The target is a bacterial ChrR-like cupin domain-containing protein, with the sequence: MLNINNFDETKIDWKPLPGPDGEPTEHIELSILNVDDNAKIVDILFKFAANEKILMHRHTSNYSTFTVKGELRTYLPDGQLKDVRPAGVFKAGVPGEAHTEGGGDEDVVVYFSLRPYSETDPIYEILDDNMEVTQEMSFNDLKSLNEEYSN

The starting design is a 94-residue minibinder: SEREAAEEMLENFLQAALAEAEEMNQAARERGYEVDEDDEDAYKSAIEEDEEGNEVELLSESQSKAFEKHVKKAYNQLKILFLGMTEEEAEAEQ

The predicted pose of the binder on its target:
Amino acid sequence: MLNINNFDETKIDWKPLPGPDGEPTEHIELSILNVDDNAKIVDILFKFAANEKILMHRHTSNYSTFTVKGELRTYLPDGQLKDVRPAGVFKAGVPGEAHTEGGGDEDVVVYFSLRPYSETDPIYEILDDNMEVTQEMSFNDLKSLNEEYSN
Amino acid sequence: SEREAAEEMLENFLQAALAEAEEMNQAARERGYEVDEDDEDAYKSAIEEDEEGNEVELLSESQSKAFEKHVKKAYNQLKILFLGMTEEEAEAEQ
């Protein structure tokens, strides 16, 4: 079995995910590959930091992931490891489940296909320690972010 | 070689994603899920539960084609990034 991480992520222009006050979100970097305003599909690469967990969130629309490099570790809200997806794994996500995620011993690069139910409803929601929504991201928000980063 | 391994992984990405699109479209056909392509909501896929309670995403024919188009576009961009190809080289292999 070939287990080679040949992806040269240094060629990607990684950008921050803005938080609610515009500050970079910890342990997350992204690169938006495509935004299709007709099909409402966003193709995006995320990089999650090694040995860290990003902020708690849940997806509120349909999505799929492909682990490009490293391994994706997902965790339940109580911190229990839920899933490990090494490079080469394609998986359809389940909307509505709260989780966090991160890399393994190295940063993970994951492709996401985001397919919203609505232009204005959230694609995902950021949650605090009380499981209350603190930030929402819609298709229109990601489209606007892509336009900002393309300039 | 490392390049051949990267090419294999990218081909696996493309193949897996296209198979997923076909499975979701097949599920839609089996359940009679269709969209009016002129409807402003034609982009919205559906989710239904199977007999075991698992969620299954349904993609109409048009939604499946849109997903496949995006997968191919992402695949080409990943070839540029992974393999150091030019856009012309990546497109020529389609």

The site has a hydrophobic face that includes target Phe7, Phe66, Val68, Phe90 and Tyr111, and a more polar region around target Asp36, Asp43, Asn62 and Arg115. Binder helices 1 and 2 cover the hydrophobic face, with helix 2 extending over the aspartates. A binder loop and two strands meet target Asn62 and the segment from Arg115 to Glu119.

All structures and binding effects described here, however plausible, are computed rather than measured. Each mutant is made from the reference, the best binder design up to that point.

## Mutant 1

Phe13→Arg, Ala17→Arg and Leu81→Gln alter both helices of the starting design. Binder Phe13 lies against target Phe66, Phe90 and Tyr111, Ala17 against target Phe90, and Leu81 against target Phe7 and Ile12. The mutant is expected to be a much weaker binder. No reliable complex emerges, plausibly because charged and polar groups are costly to bury on a hydrophobic surface.

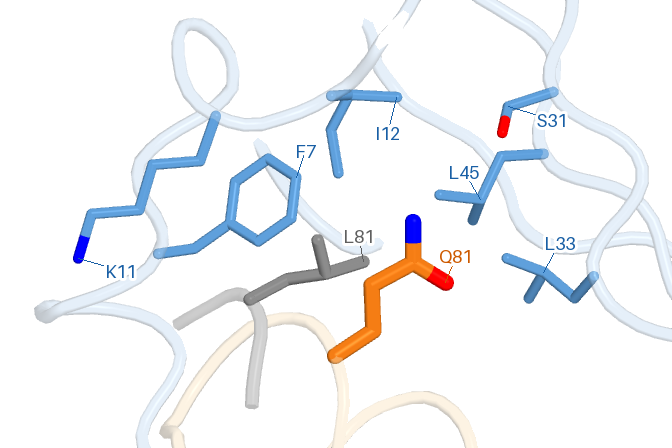
Leu81→Gln near target Phe7 and Ile12, with the old side chain gray, the new one orange and target residues blue. In every panel, a dashed line is a polar contact in that particular model; some don't hold up in repeat predictions, and the text doesn't count them.

## Mutant 2

This mutant combines Leu14→Tyr, Tyr43→Phe and His70→Ser. Binder Leu14 makes no lasting contact. Tyr43, in the loop, touches target Ala39, Lys40 and Ser118 and hydrogen-bonds to the target Glu119 backbone. His70, in helix 2, touches target Ile41 and hydrogen-bonds to target Asp36 and Asp43.

A stronger binder is expected, and it becomes the reference. Phe43 gives up the backbone bond but adds target Tyr117, Ser70 keeps target Ile41 and the Asp43 bond, and Tyr14 stays off the interface. Binder Lys44 now reaches target Ser118, and Ala74 target Asp43. The small serine may let helix 2 settle closer, although its effect is not isolated.

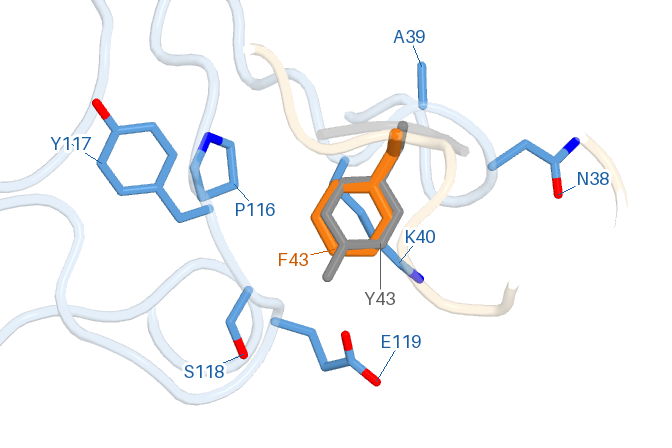
Tyr43→Phe beside target Ala39, Lys40, Tyr117 and Ser118.

## Mutant 3

The mutations are Ala46→Ser, Ser64→Arg, Ser70→Arg and Phe82→Gln. Binder Ala46 grazes target Asn62, binder Ser64 has no regular partner, and Ser70 meets target Ile41 and Asp43. Phe82, late in helix 2, rests on target Phe7, Ile12 and Val68. The result is expected to be a much weaker binder and cannot be placed reliably. Crowding at position 70 and lost hydrophobic contact at 82 are both possible causes.

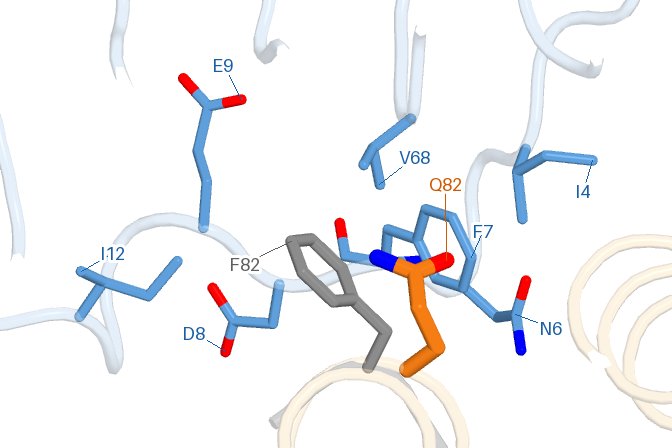
Phe82→Gln near target Phe7, Ile12 and Val68, with the mutant laid onto the reference pose.

## Mutant 4

Phe13→Ile and Ala16→Leu change helix 1 residues that share target Phe90, while Phe43→Tyr and Lys44→Arg change loop residues that share target Tyr117 and Ser118. Together they are expected to give a much weaker binder, with no well-defined binding mode. Since the starting design accommodates Tyr43, suspicion falls on the other mutations, particularly the reshaping of helix 1 opposite the target's aromatic rings.

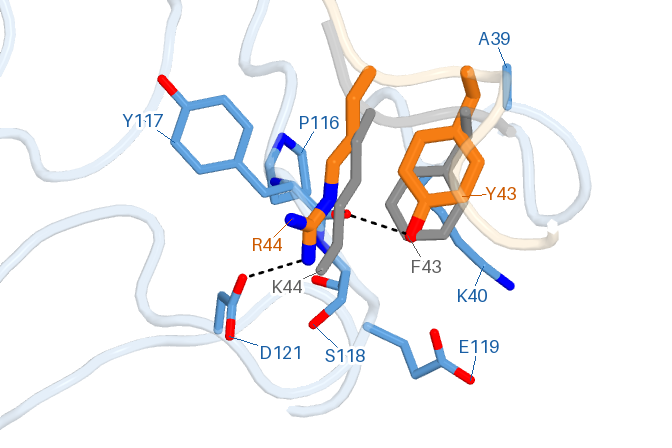
Phe43→Tyr and Lys44→Arg near target Lys40, Tyr117, Ser118 and Glu119.

## Mutant 5

Glu2→Tyr, Phe13→Ile and Phe82→Leu come next. Binder Glu2 skims target Ile4 and Asn6, and both phenylalanines sit on the hydrophobic face. This mutant is expected to be a much weaker binder. It shifts on the target, and although Tyr2 finds target Ile4 and Phe66, Ile13 retains only target Phe90 and Leu82 loses target Ile12. The smaller aliphatic side chains probably fail to fill the space the rings occupy.

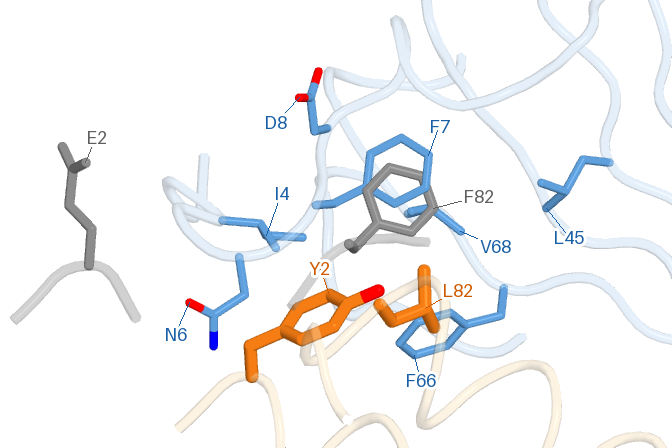
Phe82→Leu and Glu2→Tyr with target Ile4, Phe7, Phe66 and Val68.

## Mutant 6

This set comprises Ser45→Asn, Glu57→Asn, Ala74→Val and Leu78→Asn. Binder Ser45 and Glu57 hydrogen-bond to target Asn62, and Glu57 forms a salt bridge with target Arg115. In helix 2, Ala74 touches target Asp43 and Tyr111, and Leu78 target Leu45.

The expectation is a much weaker binder. In a displaced pose, Asn45 has no stable partner, Asn57 bonds to the target Gly93 backbone instead, and Asn78 only brushes target Leu33. Val74 keeps the alanine's neighbors. Losing both the polar network and a hydrophobic contact likely contributes.

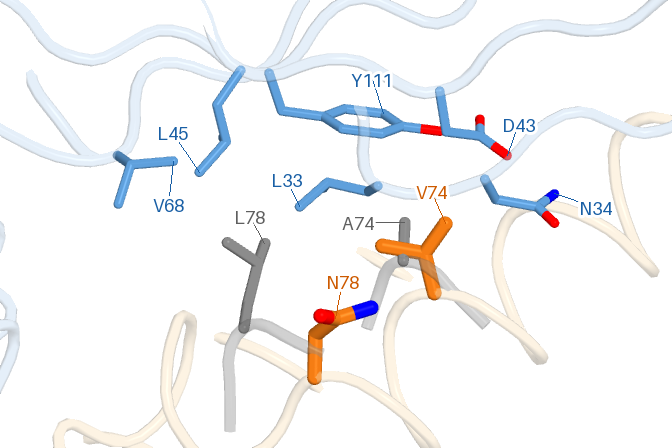
Ala74→Val and Leu78→Asn near target Leu33, Asp43, Leu45 and Tyr111.

## Mutant 7

Glu7→Ala, Glu55→Leu, Ser70→Arg and Gln77→Thr are made together. Binder Glu7 has no persistent contact, Glu55 lightly touches target Val94 and Pro95, and Gln77 grazes target Leu33. Ser70 hydrogen-bonds to target Asp43. The combination is expected to be a much weaker binder. Arg70 lies against target Asp36, Ala39 and Ile41 without the Asp43 bond, while the other new residues make little or no contact. Arginine may be too large here despite its complementary charge.

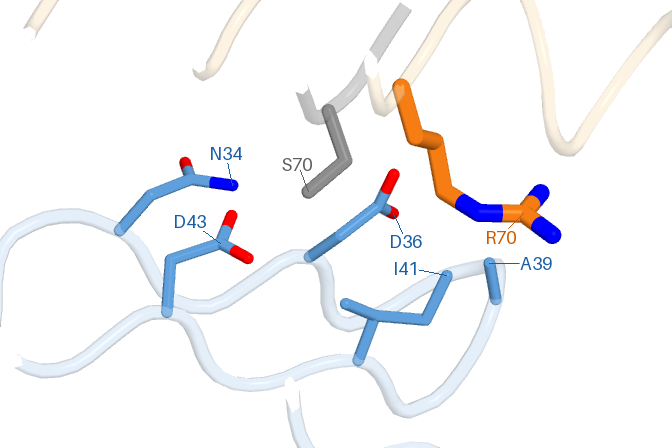
Ser70→Arg among target Asp36, Ala39, Ile41 and Asp43.

## Mutant 8

Here Ala16→Asn accompanies Ser70→Arg and Gln77→Thr. Binder Ala16 touches target Phe90, Ser70 meets target Ile41 and Asp43, and Gln77 just reaches target Leu33. A much weaker binder is expected, and its position on the target is uncertain. Bulk at position 70 could be compounded by a polar amide facing an aromatic ring.

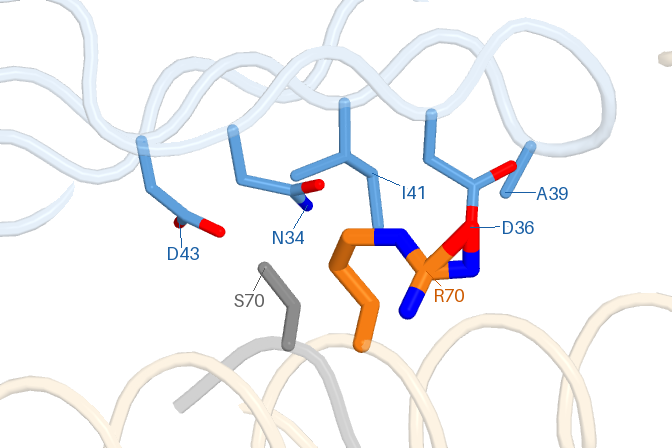
Ser70→Arg with target Asn34, Asp36, Ile41 and Asp43.

## Mutant 9

The mutations are Ala17→Met, Phe43→Tyr, Ser70→Asn and Gln77→Lys. Binder Ala17 touches target Phe90, Phe43 the target loops around Ala39 and Tyr117, Ser70 target Ile41 and Asp43, and Gln77, faintly, target Leu33. The mutant is expected to bind about as well as the reference, which is retained.

Met17 adds target Tyr111, Asn70 hydrogen-bonds to target Asn34 and Asp36, and Tyr43 and Lys77 bond to the target backbone at Tyr117 and Leu33, respectively. Binder Phe13 and Ala16 lose target Phe90, which may cancel these gains.

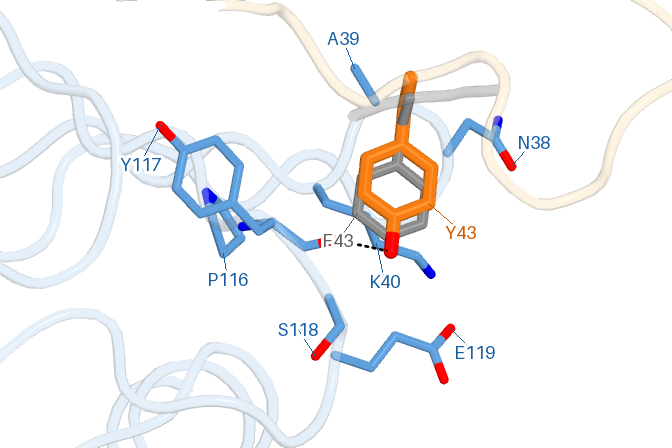
Phe43→Tyr near target Ala39, Lys40, Tyr117 and Ser118.

## Mutant 10

This mutant carries Glu20→Tyr, Asn25→Tyr, Lys44→Tyr and Leu78→Phe. Binder Glu20 touches target Phe90, Lys44 target Tyr117 and Ser118, and Leu78 target Leu45, while Asn25 has no consistent partner. It is expected to be a stronger binder, and all four mutations pass into the reference.

Tyr20 covers target Phe90 and Ala92, and Phe78 spans target Leu45, Phe66, Val68 and Tyr111. Tyr44 lies along target Lys40 and Pro116 through Glu119, hydrogen-bonding to the Glu119 backbone, as binder Phe43 withdraws from these residues. Tyr25 remains unengaged. New hydrogen bonds link binder Ser45 to the target Arg115 backbone and the binder Ala46 backbone to target Asn62. The rings probably cover surface that was underused, though no single mutation can be credited.

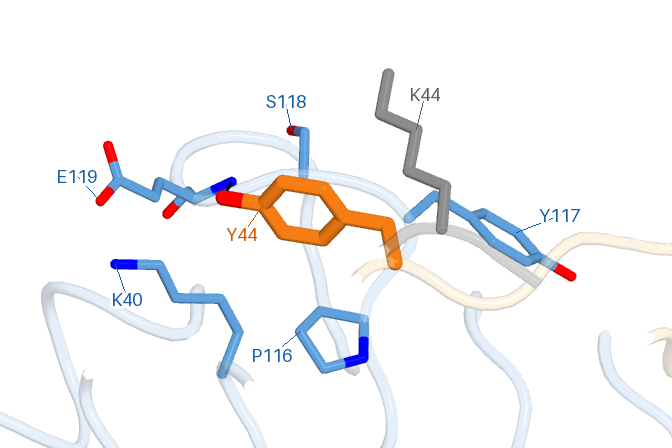
Lys44→Tyr beside target Lys40 and Pro116 through Glu119.

## Mutant 11

Tyr20→Glu, Phe43→Tyr and Ser70→His restore starting residues. In the reference, Tyr20 touches target Phe90 and Ala92, Phe43 target Asn38 and Ala39, and Ser70 target Ile41. The reversion is expected to be a much weaker binder, even though Glu20 forms a salt bridge with target Arg115 and His70 hydrogen-bonds to target Asn34, Asp36 and Asp43. Tyr43 keeps only target Asn38, binder Tyr44 loses packing against target Pro116 and Glu119, and Ser45 loses its bond to target Asn62. The added polar contacts seem to come at the expense of the loop's fit.

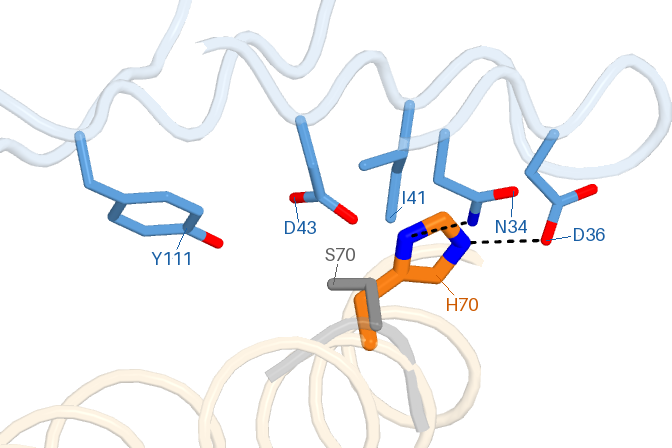
Ser70→His near target Asn34, Asp36, Ile41 and Asp43.

## Mutant 12

Ala6→Trp, Ala66→Tyr, Phe67→Leu and Phe78→Trp all fall in the helices. Binder Ala6 touches target Ile4, Ala66 skims target Ala39 and Ile41, Phe67 leans on target Arg115, and Phe78 sits on the hydrophobic face. The mutant is expected to be a much weaker binder, and no dependable arrangement is found. The three enlarged side chains may overfill the interface.

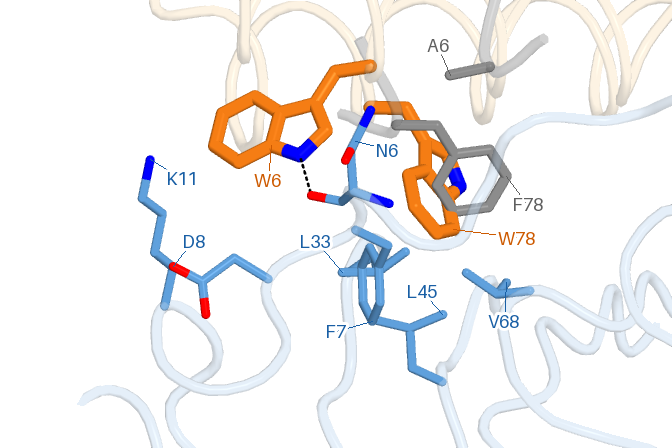
Phe78→Trp and Ala6→Trp with target Phe7, Leu33, Leu45 and Val68.

## Mutant 13

Tyr44→Lys, Ser70→Arg and Phe82→Gln are combined. Binder Tyr44 lines the target loop around Tyr117, Ser70 touches target Ile41, and Phe82 meets target Ile4, Phe7 and Val68. These changes are expected to yield a much weaker binder. The pose moves, and Lys44 retains only target Tyr117. Arg70 forms a salt bridge with target Asp36 and Gln82 bonds to the target Asp8 backbone, but these apparently cannot replace the aromatic packing.

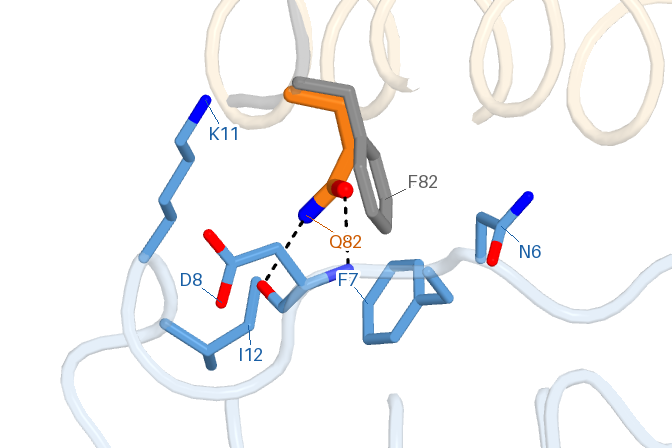
Phe82→Gln near target Phe7, Asp8 and Lys11, with the reference binder laid onto the new pose.

## Mutant 14

The mutations are Ala17→Tyr, Tyr20→Asn, Ser45→Gln and Ser70→Tyr. Binder Ala17 and Tyr20 share target Phe90, Ser45 bonds to target Asn62 and the Arg115 backbone, and Ser70 touches target Ile41. A much weaker binder is expected, without a trustworthy model of the complex. Enlarging three small interface residues may prevent close approach, and the ring at position 20 is also lost.

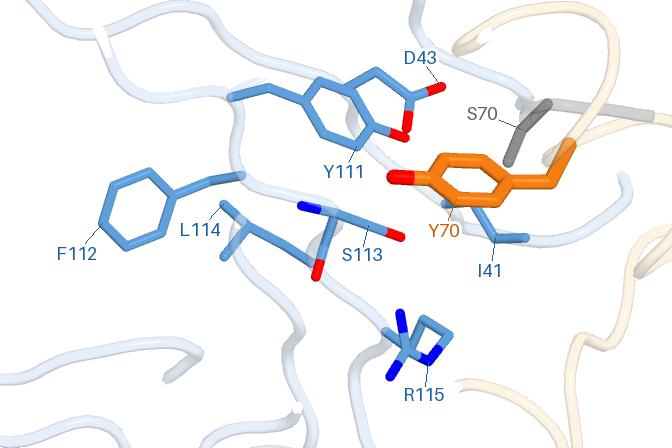
Ser70→Tyr near target Ile41, Asp43, Tyr111 and Arg115, with the mutant laid onto the reference pose.

## Mutant 15

This mutant has Glu2→Ser, Glu57→His and Ile80→Val. Binder Glu2 touches target Asn5, Glu57 in strand 2 pairs with target Arg115, and the Ile80 backbone bonds to target Lys11. It is expected to be a weaker binder. His57 hydrogen-bonds to target Asn62 and touches target Pro95 but forms no salt bridge, while Ser2 and Val80 make only glancing contacts. The missing charge pair and looser packing by binder Phe43 and Tyr44 are plausible causes.

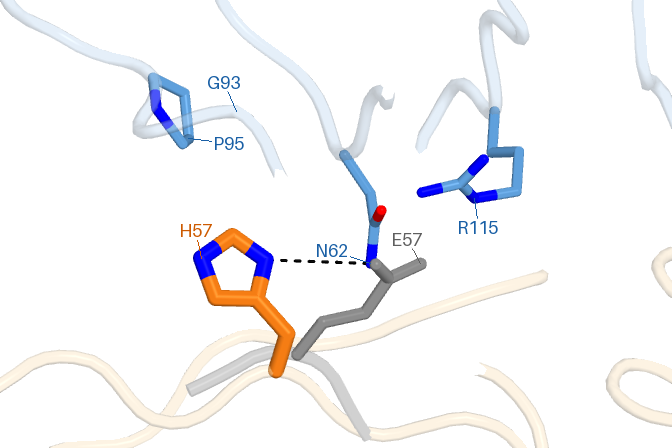
Glu57→His with target Asn62, Pro95 and Arg115.

## Mutant 16

Ala6→Leu, Ser70→Trp, Val71→Tyr and Met85→Asp are introduced together. Binder Ala6 touches target Ile4 and Ser70 target Ile41, while Val71 and Met85 graze target Tyr111 and Lys11, respectively. The mutant is expected to be a much weaker binder. Its placement is unresolved, perhaps because adjacent large rings hold helix 2 away from the target.

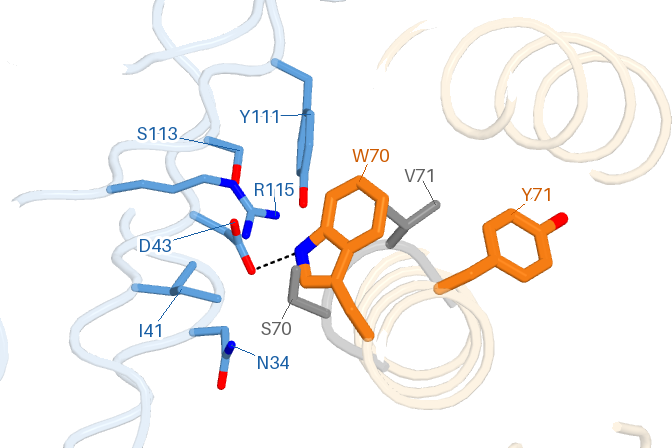
Ser70→Trp and Val71→Tyr near target Ile41, Asp43 and Tyr111.

## The final design and what the target favors

The best design overall is mutant 10: SEREAAEEMLENFYQAALAYAEEMYQAARERGYEVDEDDEDAFYSAIEEDEEGNEVELLSESQSKAFEKSVKKAYNQFKILFLGMTEEEAEAEQ

It carries Leu14→Tyr, Tyr43→Phe and His70→Ser from mutant 2, together with Glu20→Tyr, Asn25→Tyr, Lys44→Tyr and Leu78→Phe. It is expected to be a much stronger binder than the starting design, and its interface is modelled with confidence. Contacts do not explain any contribution from binder Tyr14 or Tyr25.

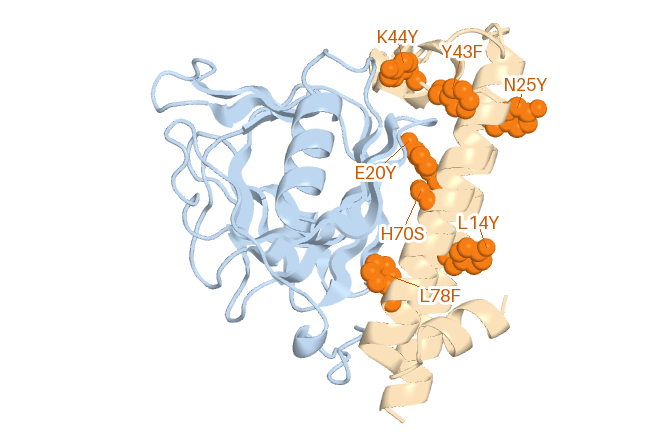
The final complex, with the target pale blue, the binder pale orange and side chains that differ from the start as orange spheres.

Because every mutant changes several residues, the preferences at individual positions are inferences. The predictions favor aromatic side chains on the target's hydrophobic face: binder Phe13 and Tyr20 around target Phe90, Phe78 over target Leu45, Phe66, Val68 and Tyr111, and Phe82 by target Phe7, supported by binder Met9 and Leu81. In the polar region they favor binder Tyr44 along target Pro116 through Glu119, a small hydrogen-bonding Ser45 by target Asn62, and an acidic Glu57 opposite target Arg115.

Binder position 70 appears to need a compact polar residue. Serine is favored and asparagine seems tolerated, whereas every mutant that introduces arginine, histidine, tyrosine or tryptophan there is expected to be a much weaker binder. The predictions also disfavor polar or smaller replacements at binder positions 13 and 82, several bulky additions where the helices already lie close to the target, and new hydrogen bonds or salt bridges gained at the cost of aromatic packing.